# Designing a minibinder against a Leptospira cAMP-binding protein

A proline sits in a loop of our target, its ring lying among nonpolar side chains from neighboring strands and helices. The target is a cAMP-binding protein from Leptospira, possibly a single domain of it, and the binder is a 72-residue minibinder.

Target sequence: MLLNIFEEIGDQEILSIFSKGKVEHYKKGEFLFHEGDSPTSLDLLTEGRVQIFKYDGNSNEITMNFFSPYSLIAELAIITGIPYPASGRFITDATVIRLPLSLLKSEIKNNIALNHLLVQSLFQKVQALNMTINRGLTMDSMQRVSHFLYHLPADCPPLNHGQIASMLILRAETFSRILRQLKDLQIIDSERGQIKILNKDGLKQFL

Starting binder: MSPFFFSKEEVKRLYDYMEKNAKMDEKSREKIDSFYEKIMEDPKENILENLLFTNFFLFSLGQEKAVEVIRQ

The predicted pose of the binder on its target:
């Protein structure tokens, strides 16, 4: 069951799960929820950006996270029934699909896709933290590749992709997929087995 | 350390930090205490409680502080 968590649910499937939700539009600066509010809906961000933050004792804002589409926002609160532990505010104009708690309760009993999405979303947020602190062989393949590339000496002789994949204990196809992802992000360039690091700081997000 | 959820030791560090530093409403405290107890009984059988517990701290503390606490 948990082994299928790594299969990402596509945007169209996510939208289908939220087909009964209410589409709401927000302006920059509006709140999705305030710290201490009782949750009333499961919220899917489809456009814009949400800042999660708390006030310190002196009215300063301390940012906890930012979320981009497509993301479930603060699903832990609606799942557990606790008040929101922080505030959510839009830093752009935004669109949210809101699934009311009453409908969520009826859907969760019979909607396997919704349950999968909830667990996957919780897991992905924990996994993002785990990628920062994880040091074991079971760590994300992206993290292994990124760590290797980040510490690669500038004068290192060319290594073919098979050799690198073997050194990192990765299947060749997994390594190739990760290189494509890093290339799409403009962090590296890769031609004929030569890896050029275009944005070394960009690798830090995966370390 | 598991790539899927945090160990008993890591969960305990987050919980201890919360007891010293967090102001929590009664409902949140009851839920977090319940999750903690289940995780301490058997973290492998209580994966959802572990995920919810950890998400609470990520949402409440942010990633930077959560990493700091876990690494101590």
């Amino acid at each position: 069951m948990l082994l299928n968590i790594f299969e990402e649910i596509g945007d169209q499937e996510i939208l289908s799960i939220f087909s009964k939700g209410k589409v709401e539009h927000y302006k920059k600066g509006e709140f999705l929820f305030h710290e201490g509010d009782s949750p009333t809906s499961l919220d899917l961000l489809t456009e814009g950006r949400v800042q999660i933050f708390k006030y310190d004792g002196n009215s300063n804002e301390i940012t906890m996270n930012f979320f981009s589409p497509y993301s479930l926002i603060a699903e832990l609160a609606i799942i557990t029934g606790i008040p929101y532990p922080a505030s959510g505010r839009f830093i752009t104009d935004a669109t949210v699909i809101r699934l009311p708690l009453s409908l969520l309760k009826s859907e969760i009993k019979n909607n396997i896709a919704l349950n999968h999405l909830l667990v996957q979303s919780l897991f992905q947020k924990v996994q993002a933290l785990n990628m920062t602190i994880n040091r074991g062989l079971t760590m994300d393949s992206m993290q292994r590749v990124s760590h290797f590339l980040y510490h690669l000496p500038a004068d290192c002789p060319p290594l073919n992709h098979g050799q690198i994949a073997s050194m990192l204990i990765l299947r060749a196809e997994t390594f190739s997929r990760i290189l494509r992802q890093l290339k799409d992000l403009q962090i590296i360039d890769s031609e004929r087995g030569q890896i050029k690091i275009l944005n070394k700081d960009g690798l830090k997000q995966f370390l | 350390m598991s790539p899927f959820f945090f160990s008993k030791e890591e969960v305990k560090r987050l919980y201890d930090y919360m007891e010293k530093n967090a102001k929590m409403d009664e409902k949140s405290r009851e839920k977090i205490d319940s999750f903690y107890e289940k995780i301490m009984e058997d973290p492998k059988e209580n994966i959802l409680e572990n995920l919810l517990f950890t998400n609470f701290f990520l949402f409440s503390l942010g990633q930077e502080k959560a990493v700091e606490v876990i690494r101590q």

Every structure here is computed, and every verdict on binding comes from a prediction about the interface, with nothing measured.

The proline is the target's P85. The binder lays helix 3 between this loop and the target helix bearing L122, V126 and L129, with helices 2 and 4 on the flanks. Mutations always refer to the binder. Each mutant is built on and compared with the baseline, the best design so far.

## S2Q + F56I + F59M

Binder S2 has no lasting contact. F56 rests on the target's L76, I82 and P85, while F59 fills a pocket formed by the target's F33, I52, A74, L76, P85 and A86.

This mutant is predicted to be a far weaker hit than the baseline, with no reliable bound structure. Two neighboring rings disappear together, which may leave too little packing around target P85, but we cannot blame either mutation alone.

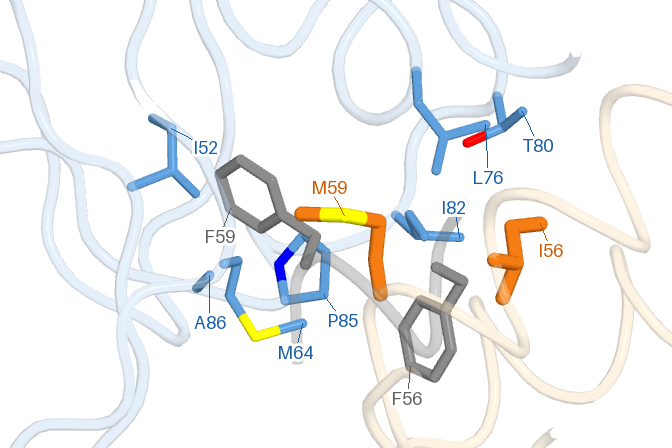
F59M and F56I near target I52, L76, I82 and P85, with old side chains gray, new ones orange and target residues blue. The close-ups each come from a single predicted structure, whose polar contacts are dashed; the text goes by what most predictions agree on, which may be fewer bonds.

## F56M + L58I + S60Y + Q63L

Again F56 loses its ring. Binder L58 lies against target L129, S60 grazes target K54, M64 and P85, and Q63 hydrogen-bonds to target T132.

The binder is expected to grip much worse, and its placement becomes uncertain. Leucine cannot replace the glutamine's hydrogen bond, and tyrosine may crowd the space that serine occupies.

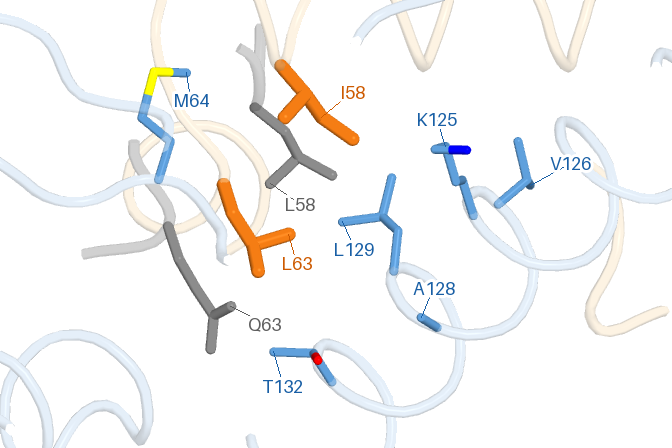
Q63L and L58I beside target M64, L129 and T132.

## S28I + L51F + R71I

Binder S28 touches target I82, and L51 sits against target L122, F123 and V126. R71 only brushes target T132 and I133.

Predicted affinity worsens sharply, and no trustworthy complex emerges. All three replacements are hydrophobic, so greasiness alone is not enough. Phenylalanine may be too broad for the leucine's place.

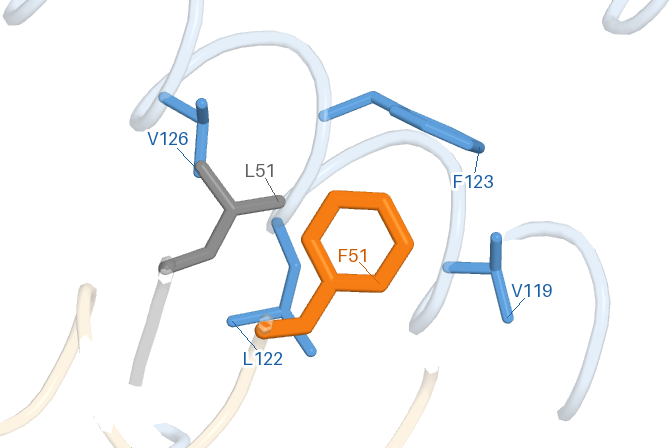
L51F against target L122, F123 and V126.

## L51V + L52F + L58D + R71A

Besides L51, L58 and R71, this mutant changes L52, which nestles among the target's L76, I79, T80 and L122.

The combination appears strongly detrimental to predicted binding, leaving no dependable pose. Plausibly, valine falls short, phenylalanine overfills its space, or aspartate puts an unwelcome charge beside target L129.

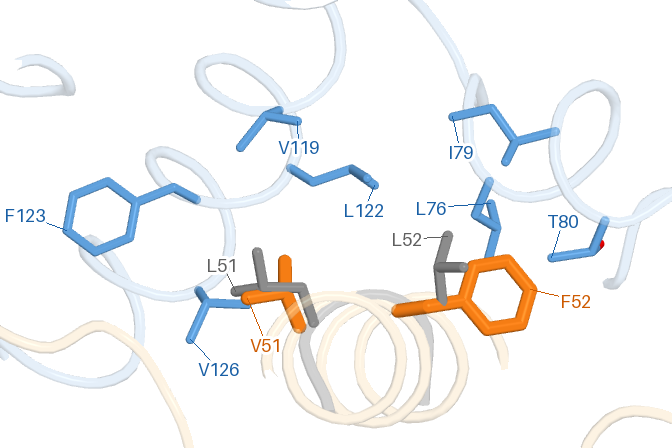
L52F and L51V overlaid on the baseline pose, near target L76, I79, L122 and V126.

## F4Y + F6V + S28F + F59L

In the binder's N-terminal loop, F4 touches target F123, and F6 covers target V126, L129 and I133. S28 borders target I82, and F59 occupies the pocket.

This variant loses much of its predicted affinity and cannot be placed with confidence. Valine covers less of the target helix than phenylalanine, and branched leucine may fit the pocket poorly, though neither effect is isolated.

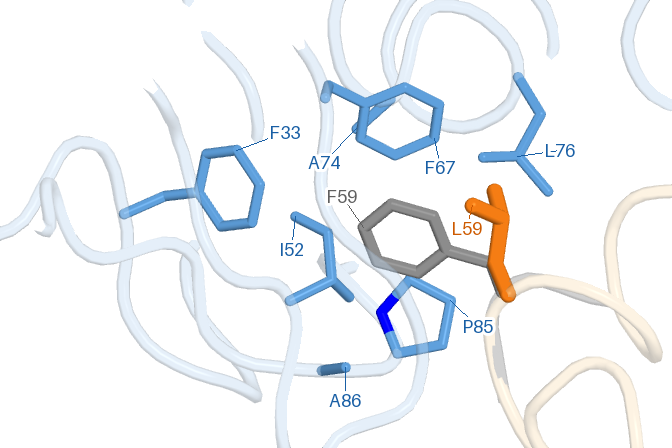
F59L overlaid on the baseline pose, among target F33, I52, L76 and P85.

## S28R + K31E + L51A

Binder S28 and K31 both lean on target I82, while L51 meets the target helix around F123.

In the model, these mutations strongly disfavor binding, and the pose is unresolved. Alanine removes most of the leucine's nonpolar surface, a likely cost. The altered charges on helix 2 could also contribute.

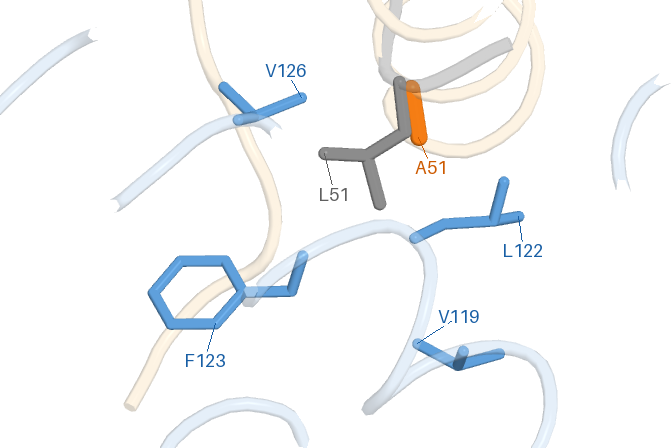
L51A overlaid on the baseline pose, facing target L122, F123 and V126.

## D25F + I47G + L51I + L52H

Binder D25 touches target P83, and I47 has no persistent partner on the target. L51 and L52 flank target L122.

We get a far weaker predicted hit, without a credible docking arrangement. Histidine brings polar atoms into a largely nonpolar patch, and isoleucine branches closer to the backbone than leucine. Glycine may also loosen helix 3.

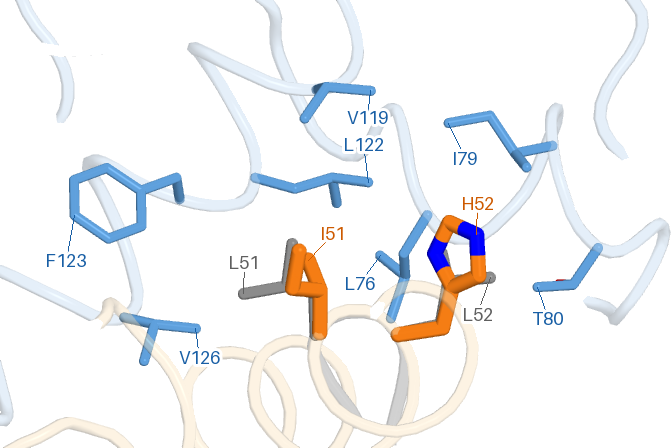
L52H and L51I overlaid on the baseline pose, near target L76, T80, L122 and F123.

## F4Y + L52E + F56Q

Binder F4 contacts target F123. L52 and F56 share target L76 and reach toward target I79 and I82, respectively.

The modelled grip is much worse, and the binder finds no convincing position. Burying glutamate and glutamine would strip them of water with few polar partners in return, which probably outweighs the hydroxyl added at position 4.

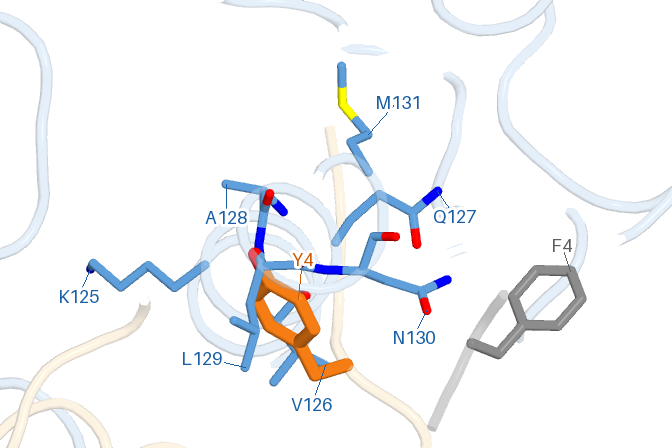
F4Y overlaid on the baseline pose, near target V126, Q127 and N130.

## M1N + T54V + N55S

Binder M1 has no regular contact, and T54 touches target V126. N55 lies against target L76 and L122 and hydrogen-bonds to the L122 backbone.

Computed affinity worsens. N1 stays uninvolved and V54 still meets target V126, but S55 loses the hydrogen bond and only skims target L76, L122 and V126. Serine is probably too short to do the asparagine's job.

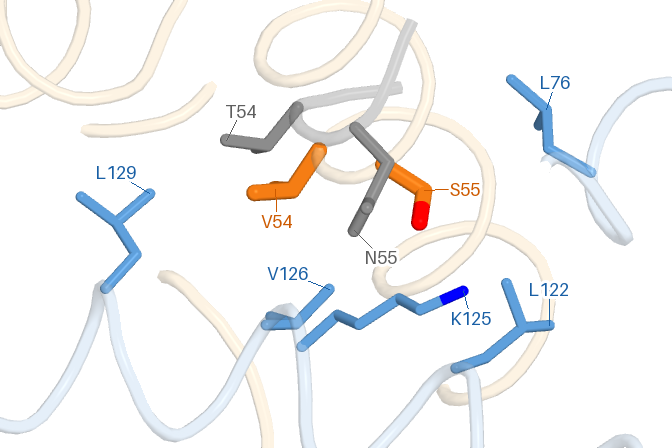
N55S and T54V beside target L76, L122 and V126.

## L51Y + S60W + G62V

Binder L51 sits on target L122, F123 and V126. S60 lightly touches target K54, M64 and P85, and G62, in the loop after helix 3, grazes target M64.

This set appears highly detrimental in the prediction, which yields no settled complex. Every side chain grows, so crowding is plausible. Valine may also resist a turn that glycine makes easily.

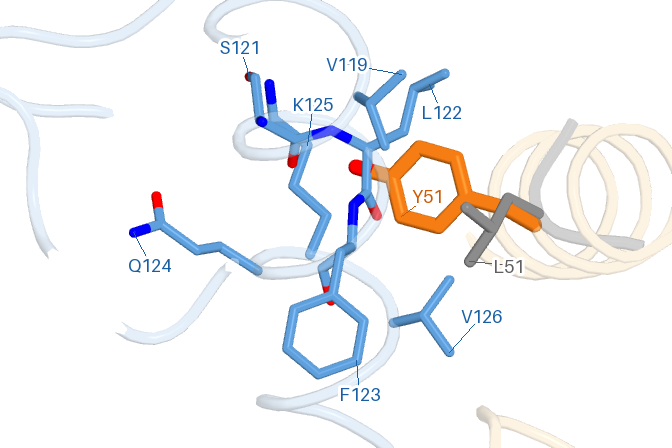
L51Y overlaid on the baseline pose, near target L122, F123 and V126.

## L58Q + Q63T + E64S

Binder L58 rests on target L129, Q63 hydrogen-bonds to target T132, and E64 has no consistent contact.

This variant gains predicted affinity and becomes the baseline, so all three mutations carry forward. Q58 still lies on target L129 and adds a hydrogen bond to the backbone of target K125. T63 trades its old partner for a backbone-to-backbone hydrogen bond with target M64 and a bond to target N65. The backbone of binder S60 now bonds to target K54, while S64 stays free.

Glutamine may suit position 58 because it combines nonpolar reach with a neutral amide, which the earlier isoleucine and aspartate cannot do. Still, the credit belongs to the whole set.

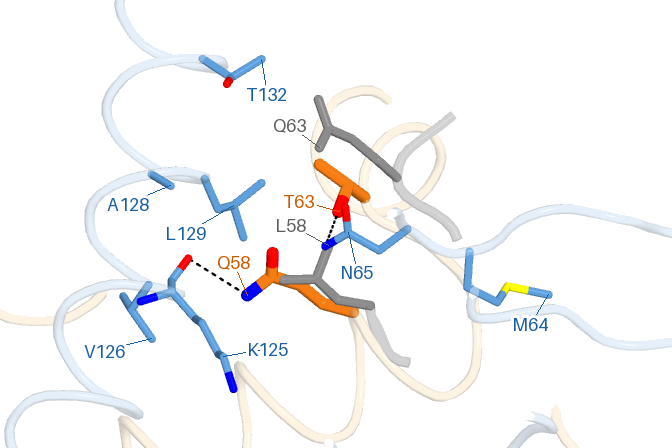
L58Q and Q63T near target M64, N65, K125 and L129.

## Q58K + L61A + I70V

Binder Q58 bonds to the target K125 backbone and touches target L129. L61 brushes target M64, and I70 leans on target I133.

These mutations are predicted to disfavor binding heavily, and no reliable pose remains. Lysine replaces the amide with a positive charge near target K125, while the other two mutations trim nonpolar bulk. Either effect could matter.

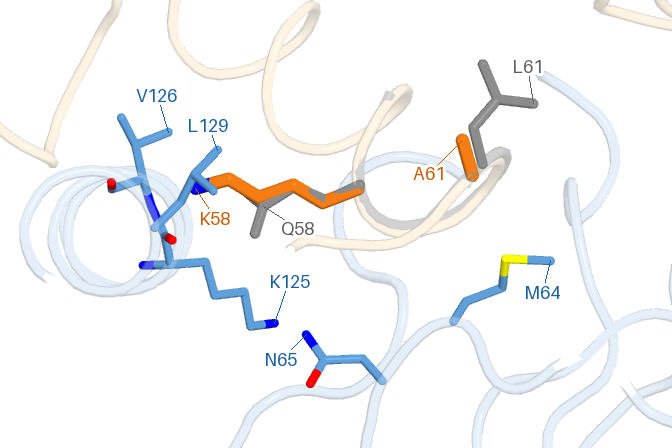
Q58K and L61A overlaid on the baseline pose, near target M64, K125 and L129.

## F4D + F6L + F56Y

In the baseline, binder F4 touches the target's F6 and F123. The binder's own F6 spans target V126, L129, N130 and I133, and F56 lies on target L76, I82 and P85.

The mutant is a comparable predicted hit, and the baseline stands. Y56 keeps the same partners, suggesting that the ring is what matters there. D4 and L6 merely graze target N130, but binder F5 moves onto target F123, perhaps compensating. T63 loses its bonds to target M64 and N65.

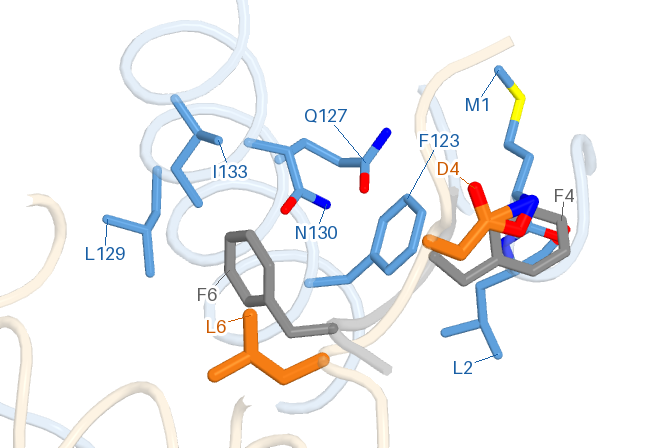
F4D and F6L near target F123, L129, N130 and I133.

## F6L + N55A + F59A

Binder F6 covers the target helix around L129, N55 bonds to the target L122 backbone, and F59 fills the pocket.

The binder is predicted to grip far worse. A59 reaches only target P85, A55 loses the hydrogen bond, and L6 hardly meets the target. Binder F56 leaves target P85, and Q58 and S60 lose their hydrogen bonds. New contacts from binder F4, F5 and T63 do not make up the loss. Since F6L was tolerated in the previous mutant, the alanines are the likelier cause.

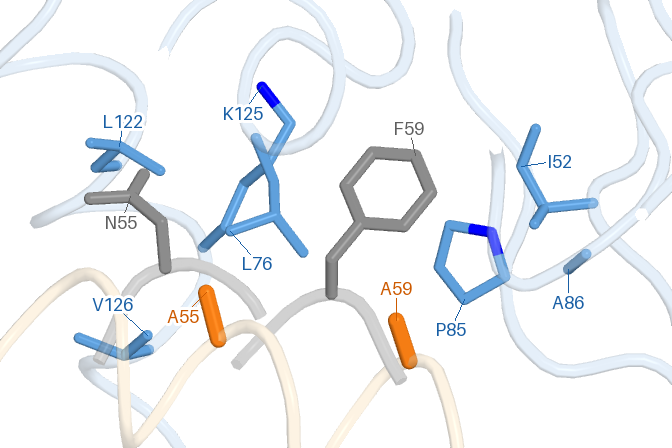
F59A and N55A near target I52, L76, P85 and L122.

## P3F + F6L + F59S + T63A

Binder P3 skims target Q127 and N130, and T63 bonds to target M64 and N65. F6 lies along the target helix, with F59 in the pocket.

Modelled affinity worsens greatly, and the binding mode is undefined. Small, polar serine would leave the nonpolar pocket mostly empty, which seems the simplest explanation.

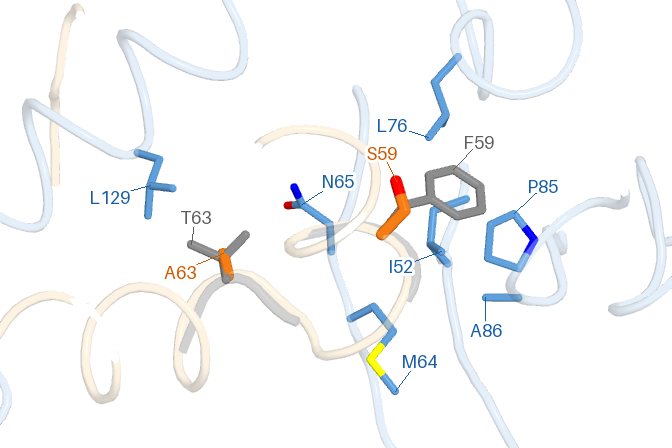
F59S and T63A overlaid on the baseline pose, near target I52, M64, N65 and P85.

## F4D + T54V + F56Y + F59M

Binder F4 touches the target's F6 and F123, and T54 meets target V126. F56 and F59 sit together against target L76 and P85.

The set appears beneficial to predicted binding, and all four mutations enter the baseline. M59 reaches the same pocket residues as phenylalanine, Y56 keeps its partners, and V54 stays on target V126. D4 just brushes target N130. T63 gives up its bonds to target M64 and N65 and settles on target L129.

These contacts do not clearly explain the gain. Valine may better match the nonpolar target V126, and flexible methionine may mold to the pocket. F59M fared badly alongside S2Q and F56I, so it may need an aromatic neighbor at 56.

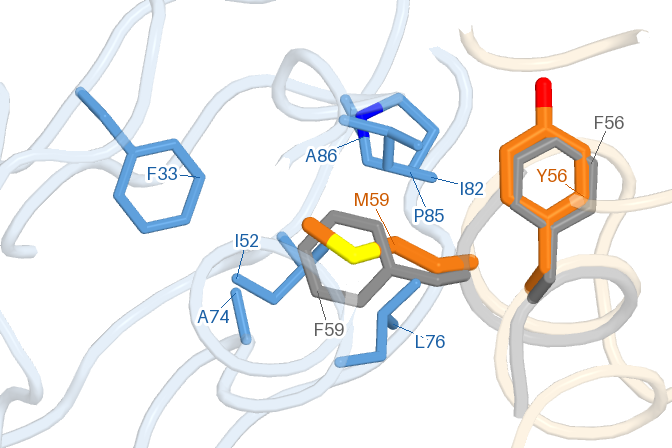
F59M and F56Y among target F33, I52, L76, I82 and P85.

## S2N + N55S + V67A

Binder S2 has no stable contact. N55 touches target L76 and L122 and bonds to the L122 backbone, while V67 meets target L129 and T132.

This variant loses predicted affinity and is set aside. N2 remains free, and A67 touches target T132 and I133. S55 retains target L76 but loses the hydrogen bond, as in the earlier N55S mutant, again suggesting that asparagine's reach matters.

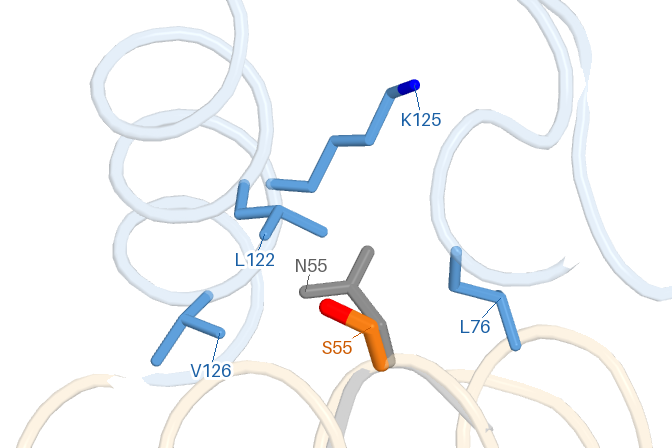
N55S beside target L76, L122 and V126.

## What this target wants from a binder

The best design carries F4D + T54V + F56Y + L58Q + F59M + Q63T + E64S. It is predicted to bind far better than the start, with a confidently modelled interface.

Final binder: MSPDFFSKEEVKRLYDYMEKNAKMDEKSREKIDSFYEKIMEDPKENILENLLFVNYFQMSLGTSKAVEVIRQ

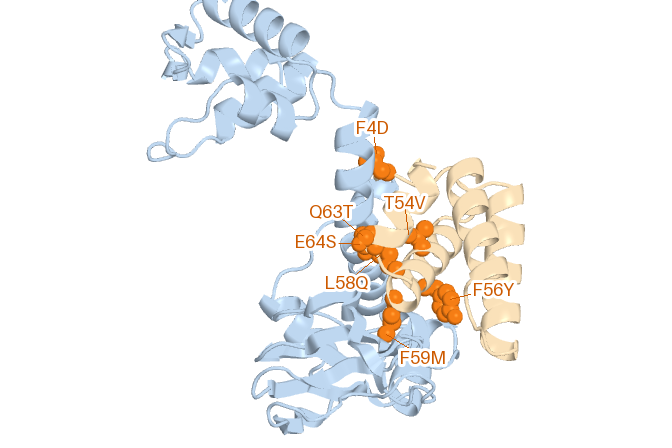
The final complex, with the target pale blue, the binder pale orange and side chains that differ from the start as orange spheres.

The predictions favor a closely fitted, mostly nonpolar face on binder helix 3, although no mutation was tested alone. They favor leucine at 51 and 52, against target L122 and F123 and target L76, I79 and T80, respectively. Position 54 takes valine or threonine against target V126. Position 56 prefers an aromatic ring over target I82 and P85. Position 59 needs enough nonpolar bulk to reach target F33 and I52, from phenylalanine or from methionine beside Y56.

They also favor neutral amides that reach the target's helical backbone: binder N55 to target L122, and binder Q58 to target K125. On the flanks, binder helix 2 rests on the target stretch from T80 to I82, and helix 4 on target L129, T132 and I133. The N-terminal loop seems more adaptable.

The predictions argue against reshaping the leucine pair, shortening 55, losing the ring at 56, or placing small residues at 59. Charges at 52 or 58 and bulky rings at 60 likewise appear only in mutants predicted to bind far worse.